Researcher: The surface this nanobody covers is a patch of helices and strand on a bacterial class I SAM-dependent methyltransferase, with hydrophobic side chains lying among many charged ones.

The target sequence is: MQFSEILIASYENHARERESSASNEFKEQEKHEFQKYLRSERRNTILELGCGPGHDARSFQEQGFQILAIDAAPTMVQLAKQKGVNARILDCYDLDQMVETFDAVYSMNCLLHIPQNDILHILDLISARLNEGGLLYLGLWGGEDFEGIWEKDRYEPKRFFSFRKTETLLSVVHQSFEVEYFRRIEAQKSMFFNSLISRKR

The starting binder is: QVQLVESGGGLVQPGGSLRLSCAASGFTFSDYIMTWVRQAPGKGPEWIAVIFDDGDTLRTDSTKGRFTISRDNAKNTLYLQMTSLKPEDTALYYCAKMRRSADDRDYRGPGTQVTVSS

The two are predicted to dock like this:
């Protein structure tokens, strides 16, 4: 299985716009917390899932981490490479093609594109890429449970989303991981950003 | 030092009720997100409920609203009210303190056994 060609095309069409977008202050704060978390345990190697144009990957590199960044969209990977990021075209469904393991996996707004039927499989693939005691960061928009093509999406073609209630997210993550850090950041009415740091079982 | 000590478990018949308590010390209890987790024999841990430092709560769908998390910050005590207990609720139940930041540590208690059997 893999991300749909429609989803990849949507991100390809909007890659330049995404590269020029300003980052949210709270997402920068959560990234900073994760970097501190990693330093406190002397963890150095990071896999980023869905790196987009590479802003977060570059930030990790500038802080001295060894990062491999992946994205399924070729233009996103090209933009990341232009920033000096070690980036590669790879679908997160294909993580089992890697034999390397990492101290941590970082994923910001990527797994909300994974259907509920697949999320446990993807989390298992992520767990398999982690060294013993390895850490997973997940930052995801959510609120009410919803799965499908998001009709209000301004991207074309419109993207598939699986938005999850916090309870749903915690339940699936807890199958393979133990959550150690959790914040729920209210952004607007009935919409939260869930920020989790969890440990491989 | 941080301590979490659970109590209130035991043997109960199906359909029965129990209230679990978790006595906390060694940290500012009211500042922390607290959780209840259970582990049945031969299974991995399963989160049950979360209570935030602001008092908001979440609970897993698997208990179908039968379990309620609460806290008494004046007594540094976390509670789990369990009703309509079923044999599949048999597990070791423990409370856990989540980290507030990278400079903190998580902690779990040793747990209290709940056995639901006729």
């Amino acid at each position: 299985m893999q991300f749909s060609e429609i989803l990849i095309a949507s991100y390809e069409n909007h890659a330049r716009e995404r590269e020029s977008s300003a980052s949210n202050e709270f997402k920068e704060q959560e990234k900073h917390e994760f970097q501190k978390y990693l330093r406190s345990e002397r963890r150095n190697t990071i896999l980023e899932l869905g790196c987009g144009p590479g802003h977060d990957a570059r930030s990790f590199q500038e802080q001295g981490f060894q990062i491999l960044a992946i994205d399924a969209a070729p233009t996103m990977v090209q933009l990341a490479k232009q920033k000096g990021v070690n980036a590669r075209i790879l679908d997160c469904y294909d993580l089992d093609q890697m034999v390397e393991t990492f101290d941590a996996v970082y994923s910001m707004n990527c797994l909300l594109h994974i259907p509920q039927n697949d999320i446990l499989h993807i989390l298992d693939l992520i767990s398999a890429r982690l060294n013993e005691g390895g850490l997973l960061y997940l930052g995801l928009w959510g609120g009410e449970d919803f799965e499908g093509i998001w009709e209000k999406d301004r991207y074309e073609p419109k993207r598939f989303f699986s938005f999850r209630k916090t309870e749903t997210l915690l339940s699936v993550v807890h199958q393979s991981f133990e959550v150690e850090y959790f914040r729920r950041i209210e952004a607007q009415k009935s919409m939260f950003f869930n920020s989790l740091i969890s440990r491989k079982r | 030092q941080v301590q979490l000590v659970e109590s209130g478990g035991g043997l109960v018949q199906p359909g029965g009720s129990l209230r679990l308590s978790c006595a906390a010390s060694g940290f500012t209890f009211s500042d922390y997100i607290m959780t209840w987790v259970r582990q049945a024999p031969g299974k991995g841990p399963e989160w049950i409920a979360v209570i935030f430092d602001d008092g908001d709560t979440l609970r897993t769908d698997s208990t179908k609203g039968r379990f309620t998390i609460s806290r008494d910050n004046a007594k540094n005590t976390l509670y789990l009210q369990m009703t309509s207990l079923k044999p599949e609720d048999t597990a070791l139940y423990y409370c856990a303190k989540m980290r507030r930041s990278a400079d903190d540590r998580d902690y779990r208690g040793p747990g209290t056994q709940v056995t639901v059997s006729s």

How do they meet?

Modeller: All structures and binding changes here are predictions, not measurements. Residues are numbered sequentially along each chain, without an antibody scheme.

The binder's framework Trp47 lies against a target helix at Glu167, Leu170, Ser171 and His174. In CDR2, Phe52 meets the target's Phe182 and Arg184. CDR3 follows the target strand around Val179 and Glu180 and reaches a second helix carrying Glu33, Lys36 and Tyr37. Each step mutates the parent sequence, meaning the best design so far.

Researcher: What is the verdict on Arg59Gly, in CDR2?

Modeller: Detrimental to predicted binding, so Arg59 stays. The arginine only grazes the target's Glu167, yet the glycine variant cannot be placed on the target with confidence. So faint a contact hardly explains the result. Glycine may loosen the backbone next to the binder's Leu58, which rests against the target.

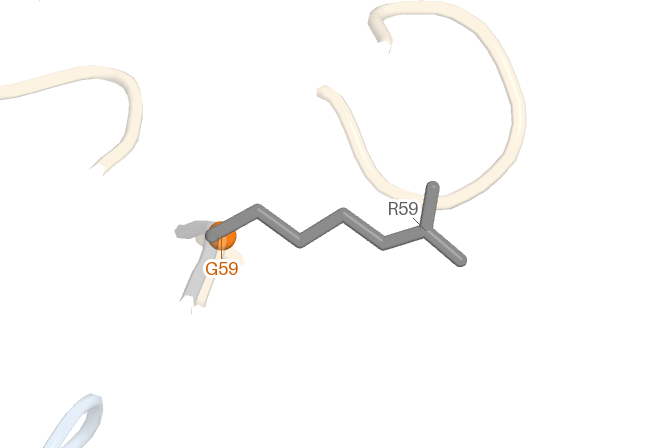
Arg59Gly is shown with the old side chain in gray and the new residue in orange; target residues, blue in close-ups, are too distant to be drawn here. In every panel, a dashed line is a polar contact in that particular model; the text goes by what most predictions agree on, which may be fewer bonds.

Researcher: Where does Met98Leu with Asp106Ala, both in CDR3, land relative to the parent sequence?

Modeller: Far above it in predicted binding, and both mutations carry forward. Met98 touches the target's Val179 and Phe182, whereas Leu98 sits against Val179 and Glu180. Asp106 holds a negative charge near that same glutamate, while Ala106 makes an uncharged contact with it. The binder's Arg99 also settles against Glu180, though its Asp103 loses a salt bridge to the target's Lys36.

Relief of charge repulsion and a better hydrophobic fit are both plausible, but the mutations arrive together, so neither can take the credit.

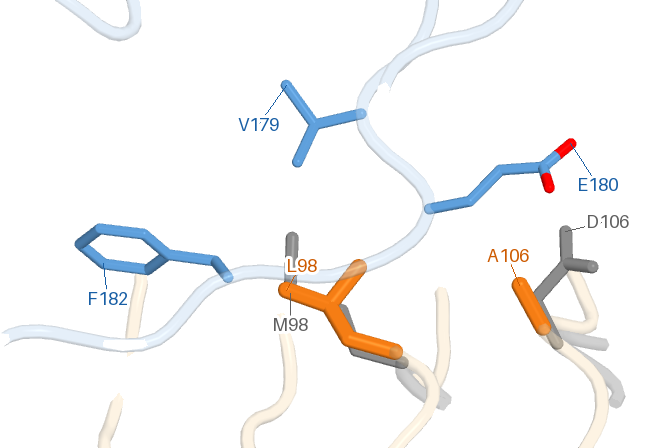
Met98Leu and Asp106Ala are shown with target residues Val179, Glu180 and Phe182.

Researcher: Does Ala102Arg, in CDR3, disrupt the binder's association with the target?

Modeller: Yes, the modelled association is weaker, so Ala102 stays. The alanine nestles against the target's Lys36 and Tyr37, and its backbone hydrogen-bonds to Glu33. Arginine keeps that bond and adds a salt bridge to Glu33, but brings positive charge near Lys36 and gives up the Tyr37 contact. The binder's Arg99 also loses its hydrogen bond to Tyr37. On a helix carrying both charges, these costs seem to outweigh the new bridge.

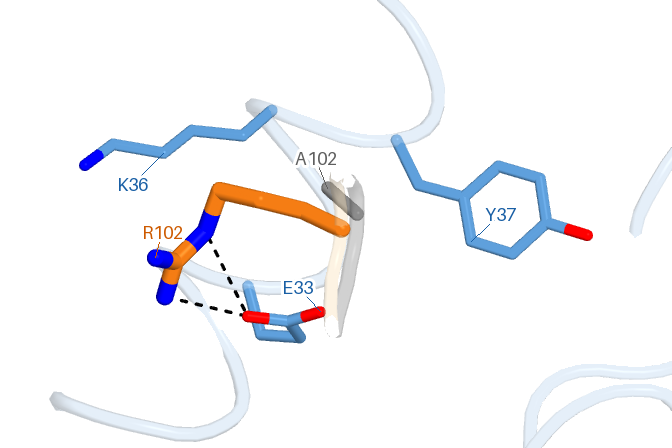
Ala102Arg is shown with target residues Glu33, Lys36 and Tyr37.

Researcher: And the verdict on Leu98Asn?

Modeller: Strongly detrimental in the prediction, and Leu98 is kept. Leucine lies against the target's Val179 and Glu180, while the asparagine variant has no reliable placement. The side chains are similar in size, which suggests that hydrophobicity matters here. An amide pressed against valine would shed water without gaining a hydrogen-bond partner from that side chain.

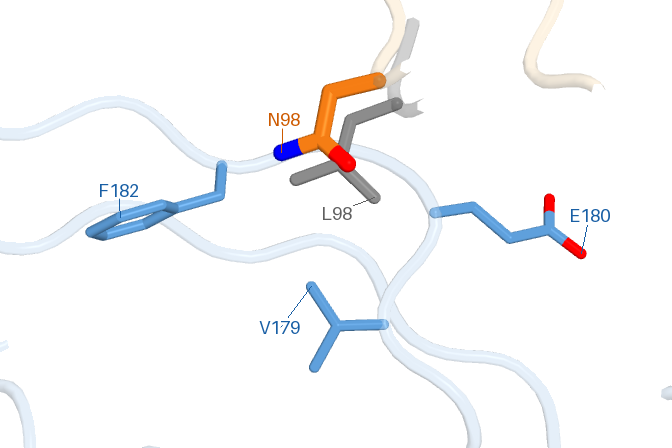
Leu98Asn is shown with target residues Val179, Glu180 and Phe182.

Researcher: Where does Arg100Ile, also in CDR3, stand against the parent sequence?

Modeller: Far below it in computed binding, so it is dropped. Arg100 only brushes the target's Tyr181, but with isoleucine the arrangement of the complex becomes uncertain. The contacts do not account for so large a loss. One possibility is that arginine supports the loop's shape.

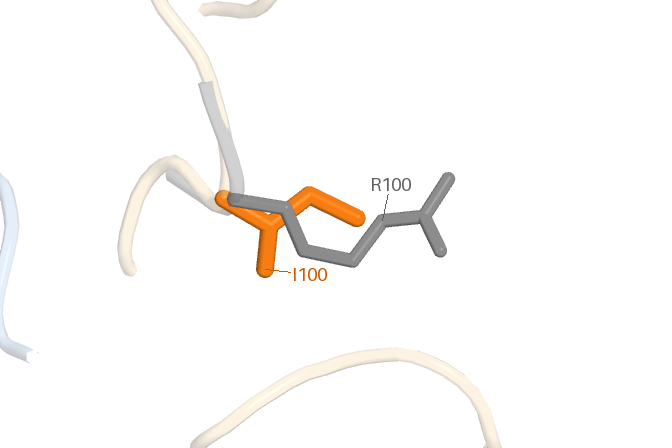
Arg100Ile is shown with no target residue near enough to be drawn.

Researcher: Does the neighbouring mutation, Arg99Ser, disrupt association?

Modeller: No, association is predicted to improve, and Ser99 joins the parent sequence. Arg99 hydrogen-bonds to the target's Tyr37 and leans on Tyr37, Glu180 and Tyr181, but sits near the target's positive Arg199. Serine keeps the Tyr181 contact and the backbone-to-backbone hydrogen bond with Glu180, which needs no long side chain. Meanwhile, the binder's Arg105 gains a salt bridge to the target's Glu41. Less repulsion and this new pairing probably repay the lost contacts.

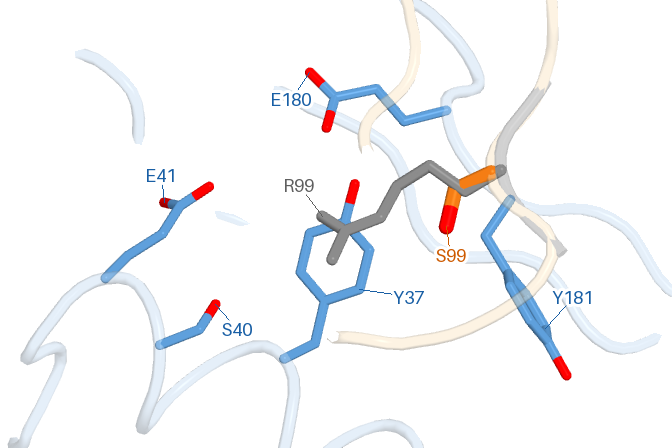
Arg99Ser is shown with target residues Tyr37, Ser40, Glu41, Glu180 and Tyr181.

Researcher: What is the verdict on Phe52Leu in CDR2 together with Ala106Gly in CDR3?

Modeller: Detrimental to expected binding, so neither is kept. Phe52 touches the target's Phe182 and Arg184, while leucine reaches only Phe182. Glycine lacks the methyl group of Ala106 and loses its steady contact with the target's Glu180. The binder's Arg105 also ends up near the like-charged target Arg199. Trimming both side chains may loosen the fit, but this step cannot apportion the loss.

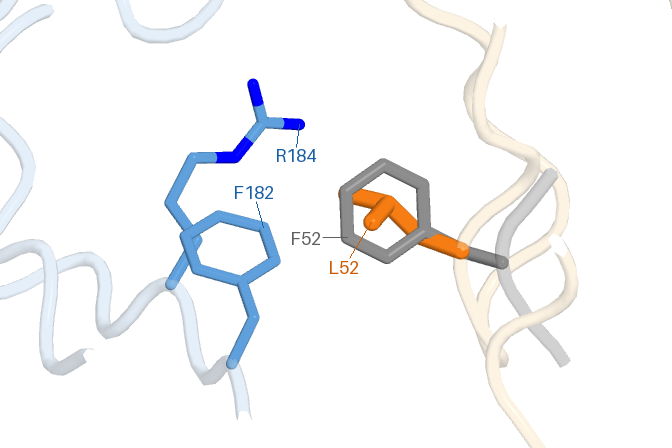
Phe52Leu is shown with target residues Phe182 and Arg184.

Researcher: Where does Val50Leu, in CDR2, land relative to the parent sequence?

Modeller: Above it in predicted binding, so Leu50 carries forward. Valine scarcely reaches the target's Leu170, whereas the longer leucine rests against the target's Phe182. The binder loses the salt bridge from its Asp56 to Arg184 and the contact from its Ser99 to Tyr181. Covering more of the hydrophobic ring appears to be worth more than both.

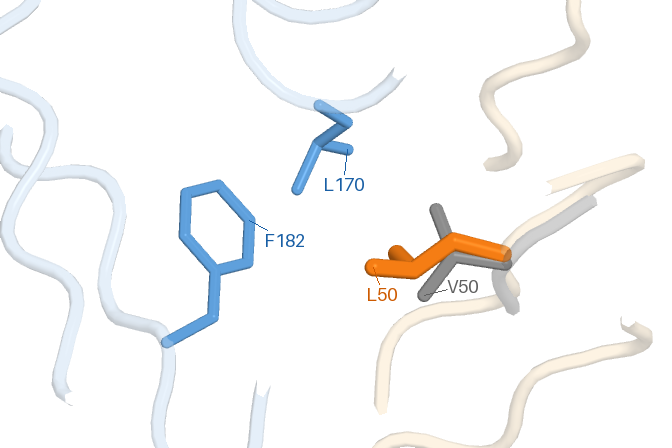
Val50Leu is shown with target residues Leu170 and Phe182.

Researcher: Does combining Phe52Trp with Ala106Lys disrupt association?

Modeller: Yes, the prediction is for weaker association, and the parent sequence stands. Tryptophan meets the target's Phe182 and Arg184, as phenylalanine does. Lysine keeps alanine's contact with the target's Glu180, adding a salt bridge to Glu178 and a hydrogen bond to the Val179 backbone.

Those contacts look favorable and do not explain the outcome. The larger ring or the cost of immobilizing and desolvating a lysine could be responsible, but neither mutation is isolated.

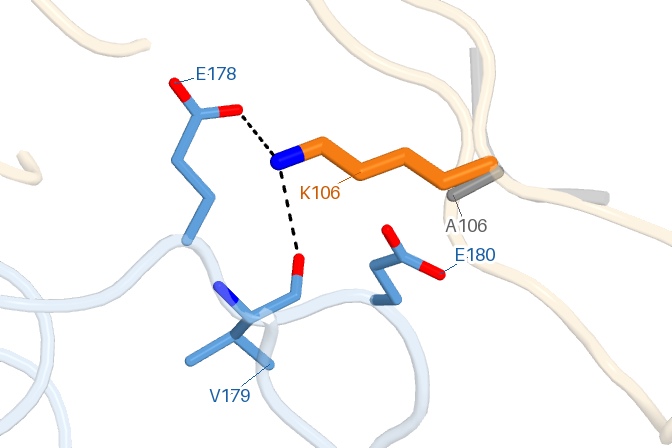
Ala106Lys is shown with target residues Glu178, Val179 and Glu180.

Researcher: What is the verdict on Leu98Gly with Ala102Ile?

Modeller: Strongly detrimental to modelled binding, so both are discarded. In the parent sequence, Leu98 meets the target's Val179 and Glu180, and Ala102 fits against its Lys36 and Tyr37. The variant yields no trustworthy complex to compare. Glycine removes a hydrophobic side chain, which recalls Leu98Asn, but isoleucine might also crowd the target helix.

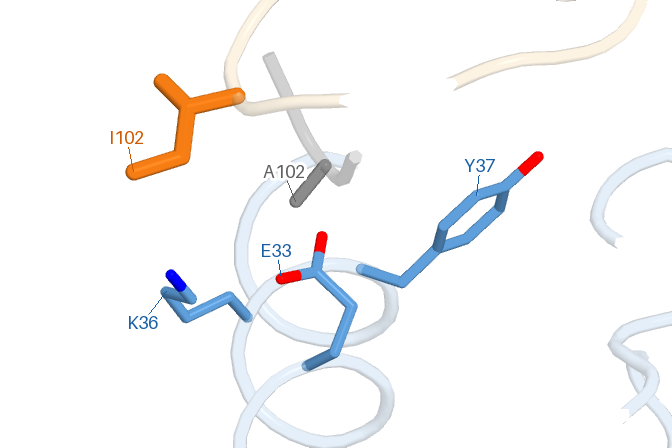
Ala102Ile is shown with target residues Glu33, Lys36 and Tyr37, with the variant laid onto the earlier design's pose.

Researcher: Where does Arg100Trp land against the parent sequence?

Modeller: Far below it, by prediction, and Arg100 remains. The arginine makes only glancing contact with the target's Tyr181, and where the tryptophan variant sits is unclear. Again the contacts offer little explanation. Both an aliphatic and an aromatic replacement fare badly, so the loop may need charge or a flexible polar side chain here.

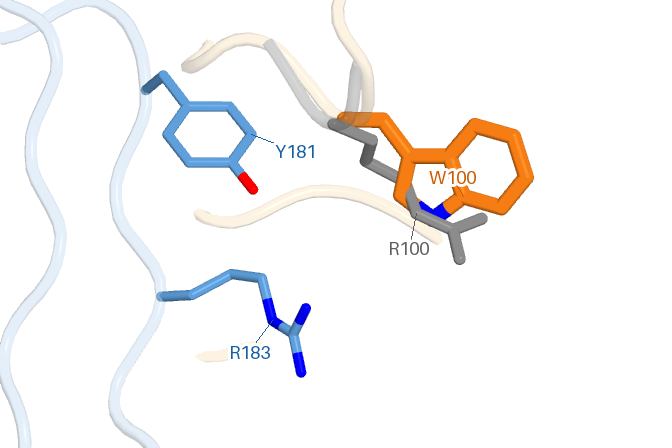
Arg100Trp is shown with target residues Tyr181 and Arg183.

Researcher: Does Arg105Glu, in CDR3, disrupt association?

Modeller: Yes, computed association suffers, so Arg105 stays. The arginine hydrogen-bonds to the target's Ser40 and forms a salt bridge with Glu41, while glutamate finds no lasting partner. Reversing the charge presumably turns attraction to Glu41 into repulsion.

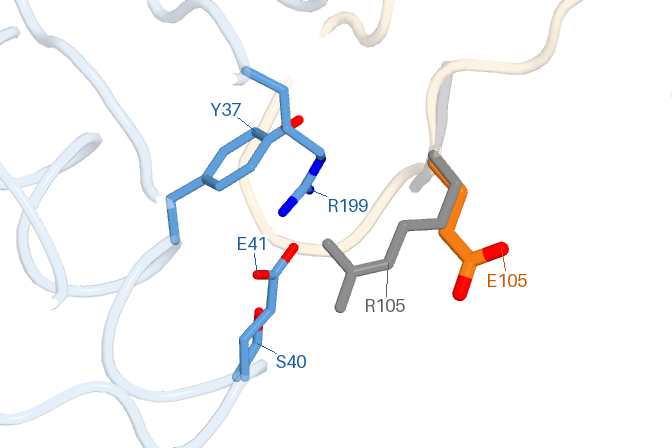
Arg105Glu is shown with target residues Tyr37, Ser40, Glu41 and Arg199.

Researcher: The verdict on Phe52Tyr?

Modeller: Detrimental to predicted affinity, and Phe52 is retained. Tyrosine keeps phenylalanine's contact with the target's Phe182 but loses the one with Arg184. Its only addition is a hydroxyl, which may be awkward to accommodate at the tip of a rigid ring.

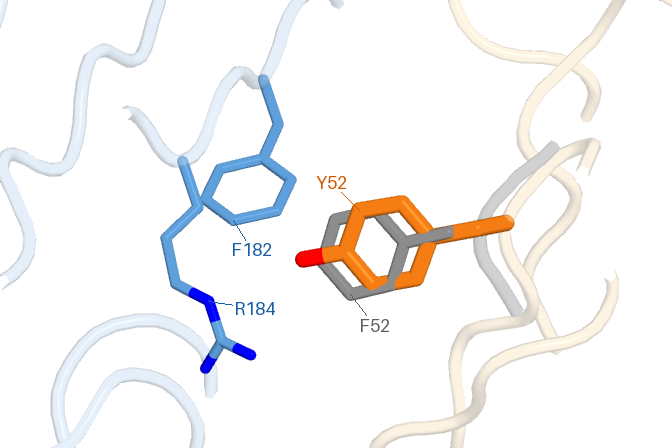
Phe52Tyr is shown with target residues Phe182 and Arg184.

Researcher: Where does Leu58Arg, in CDR2, land relative to the parent sequence?

Modeller: Far below it in expected binding, so Leu58 stays. Both side chains lie against the target's Thr166 and Glu167, but arginine brings positive charge near the target's Arg184 and forms no salt bridge with Glu167. Elsewhere, the binder's Leu50 gains contact with the target's Leu170, and Asp56 recovers its bridge to Arg184. Repulsion, or partly burying a charge where leucine sits, probably overwhelms those gains.

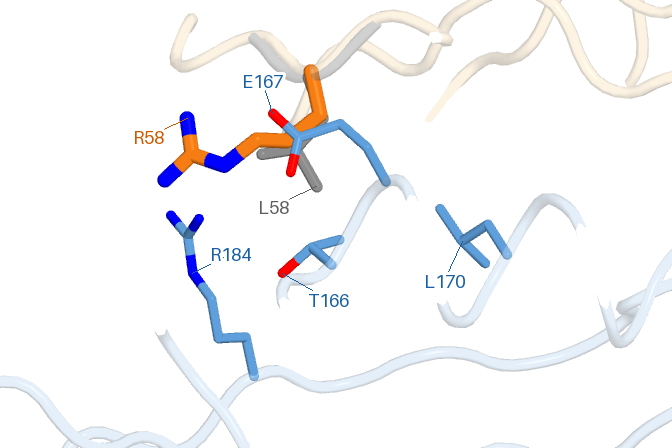
Leu58Arg is shown with target residues Thr166, Glu167, Leu170 and Arg184.

Researcher: Does Phe52Gln disrupt association?

Modeller: No, predicted association is about the same, and the parent sequence keeps Phe52. Where phenylalanine meets the target's Phe182 and Arg184, glutamine only skims Phe182. The binder's Leu58 now contacts that ring, which may compensate. An aromatic residue therefore seems dispensable at position 52, and losing the Arg184 contact cannot alone explain the tyrosine result.

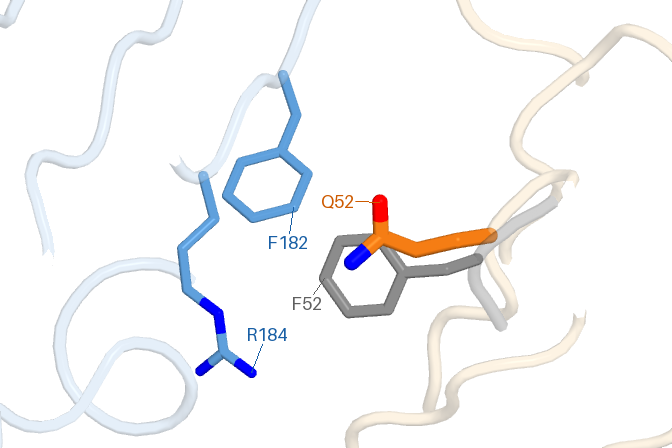
Phe52Gln is shown with target residues Phe182 and Arg184.

Researcher: Which design comes out best overall?

Modeller: The one carrying Val50Leu, Met98Leu, Arg99Ser and Asp106Ala. Its predicted binding is far better than the starting binder's, and its interface is modelled with confidence.

Its sequence is: QVQLVESGGGLVQPGGSLRLSCAASGFTFSDYIMTWVRQAPGKGPEWIALIFDDGDTLRTDSTKGRFTISRDNAKNTLYLQMTSLKPEDTALYYCAKLSRSADDRAYRGPGTQVTVSS

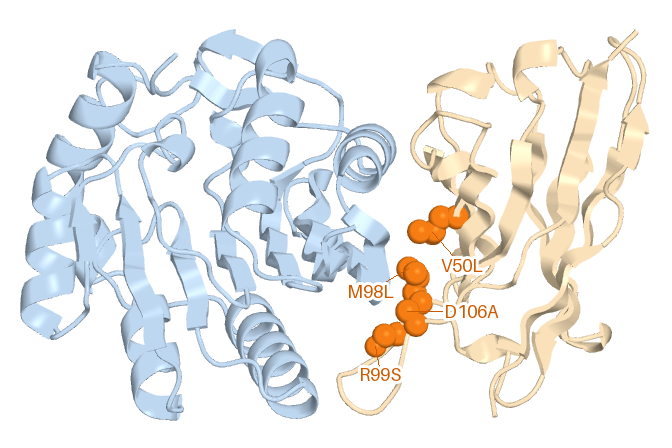
The whole final complex is shown with the target in pale blue, the binder in pale orange and the side chains that differ from the start as orange spheres.

Researcher: What does this target want from a binder?

Modeller: The predictions favor hydrophobic cover for the target's Phe182, supplied by the binder's Ile33, Leu50 and Phe52. Leucine beats valine at position 50, while 52 does about equally well with phenylalanine or glutamine and worse with tyrosine. The binder's Trp47 and Leu58 cover the target helix around Glu167. In the framework, Pro45 meets the target's Arg201 and Asp61 pairs with its Lys165, though these two, like Ile33 and Trp47, are never varied.

In CDR3, they favor a hydrophobic leucine at 98 against the target's Val179, and a small serine at 99 whose backbone bonds to the target's Glu180. Alanine suits 102 and appears to suit 106, although that position never changes alone. Arginine is preferred at 105, facing the target's Glu41, and at 100, despite its slight contact.

They argue against glycine at binder position 59, losing the hydrophobic side chain at 98, large hydrophobic residues at 100 and negative charge at 105. They also disfavor arginine at 58, 99 and 102, near the target's Arg184, Arg199 and Lys36 respectively. On this mixed surface, an extra salt bridge does not guarantee better predicted binding, so each charge needs to be judged against all its neighbours.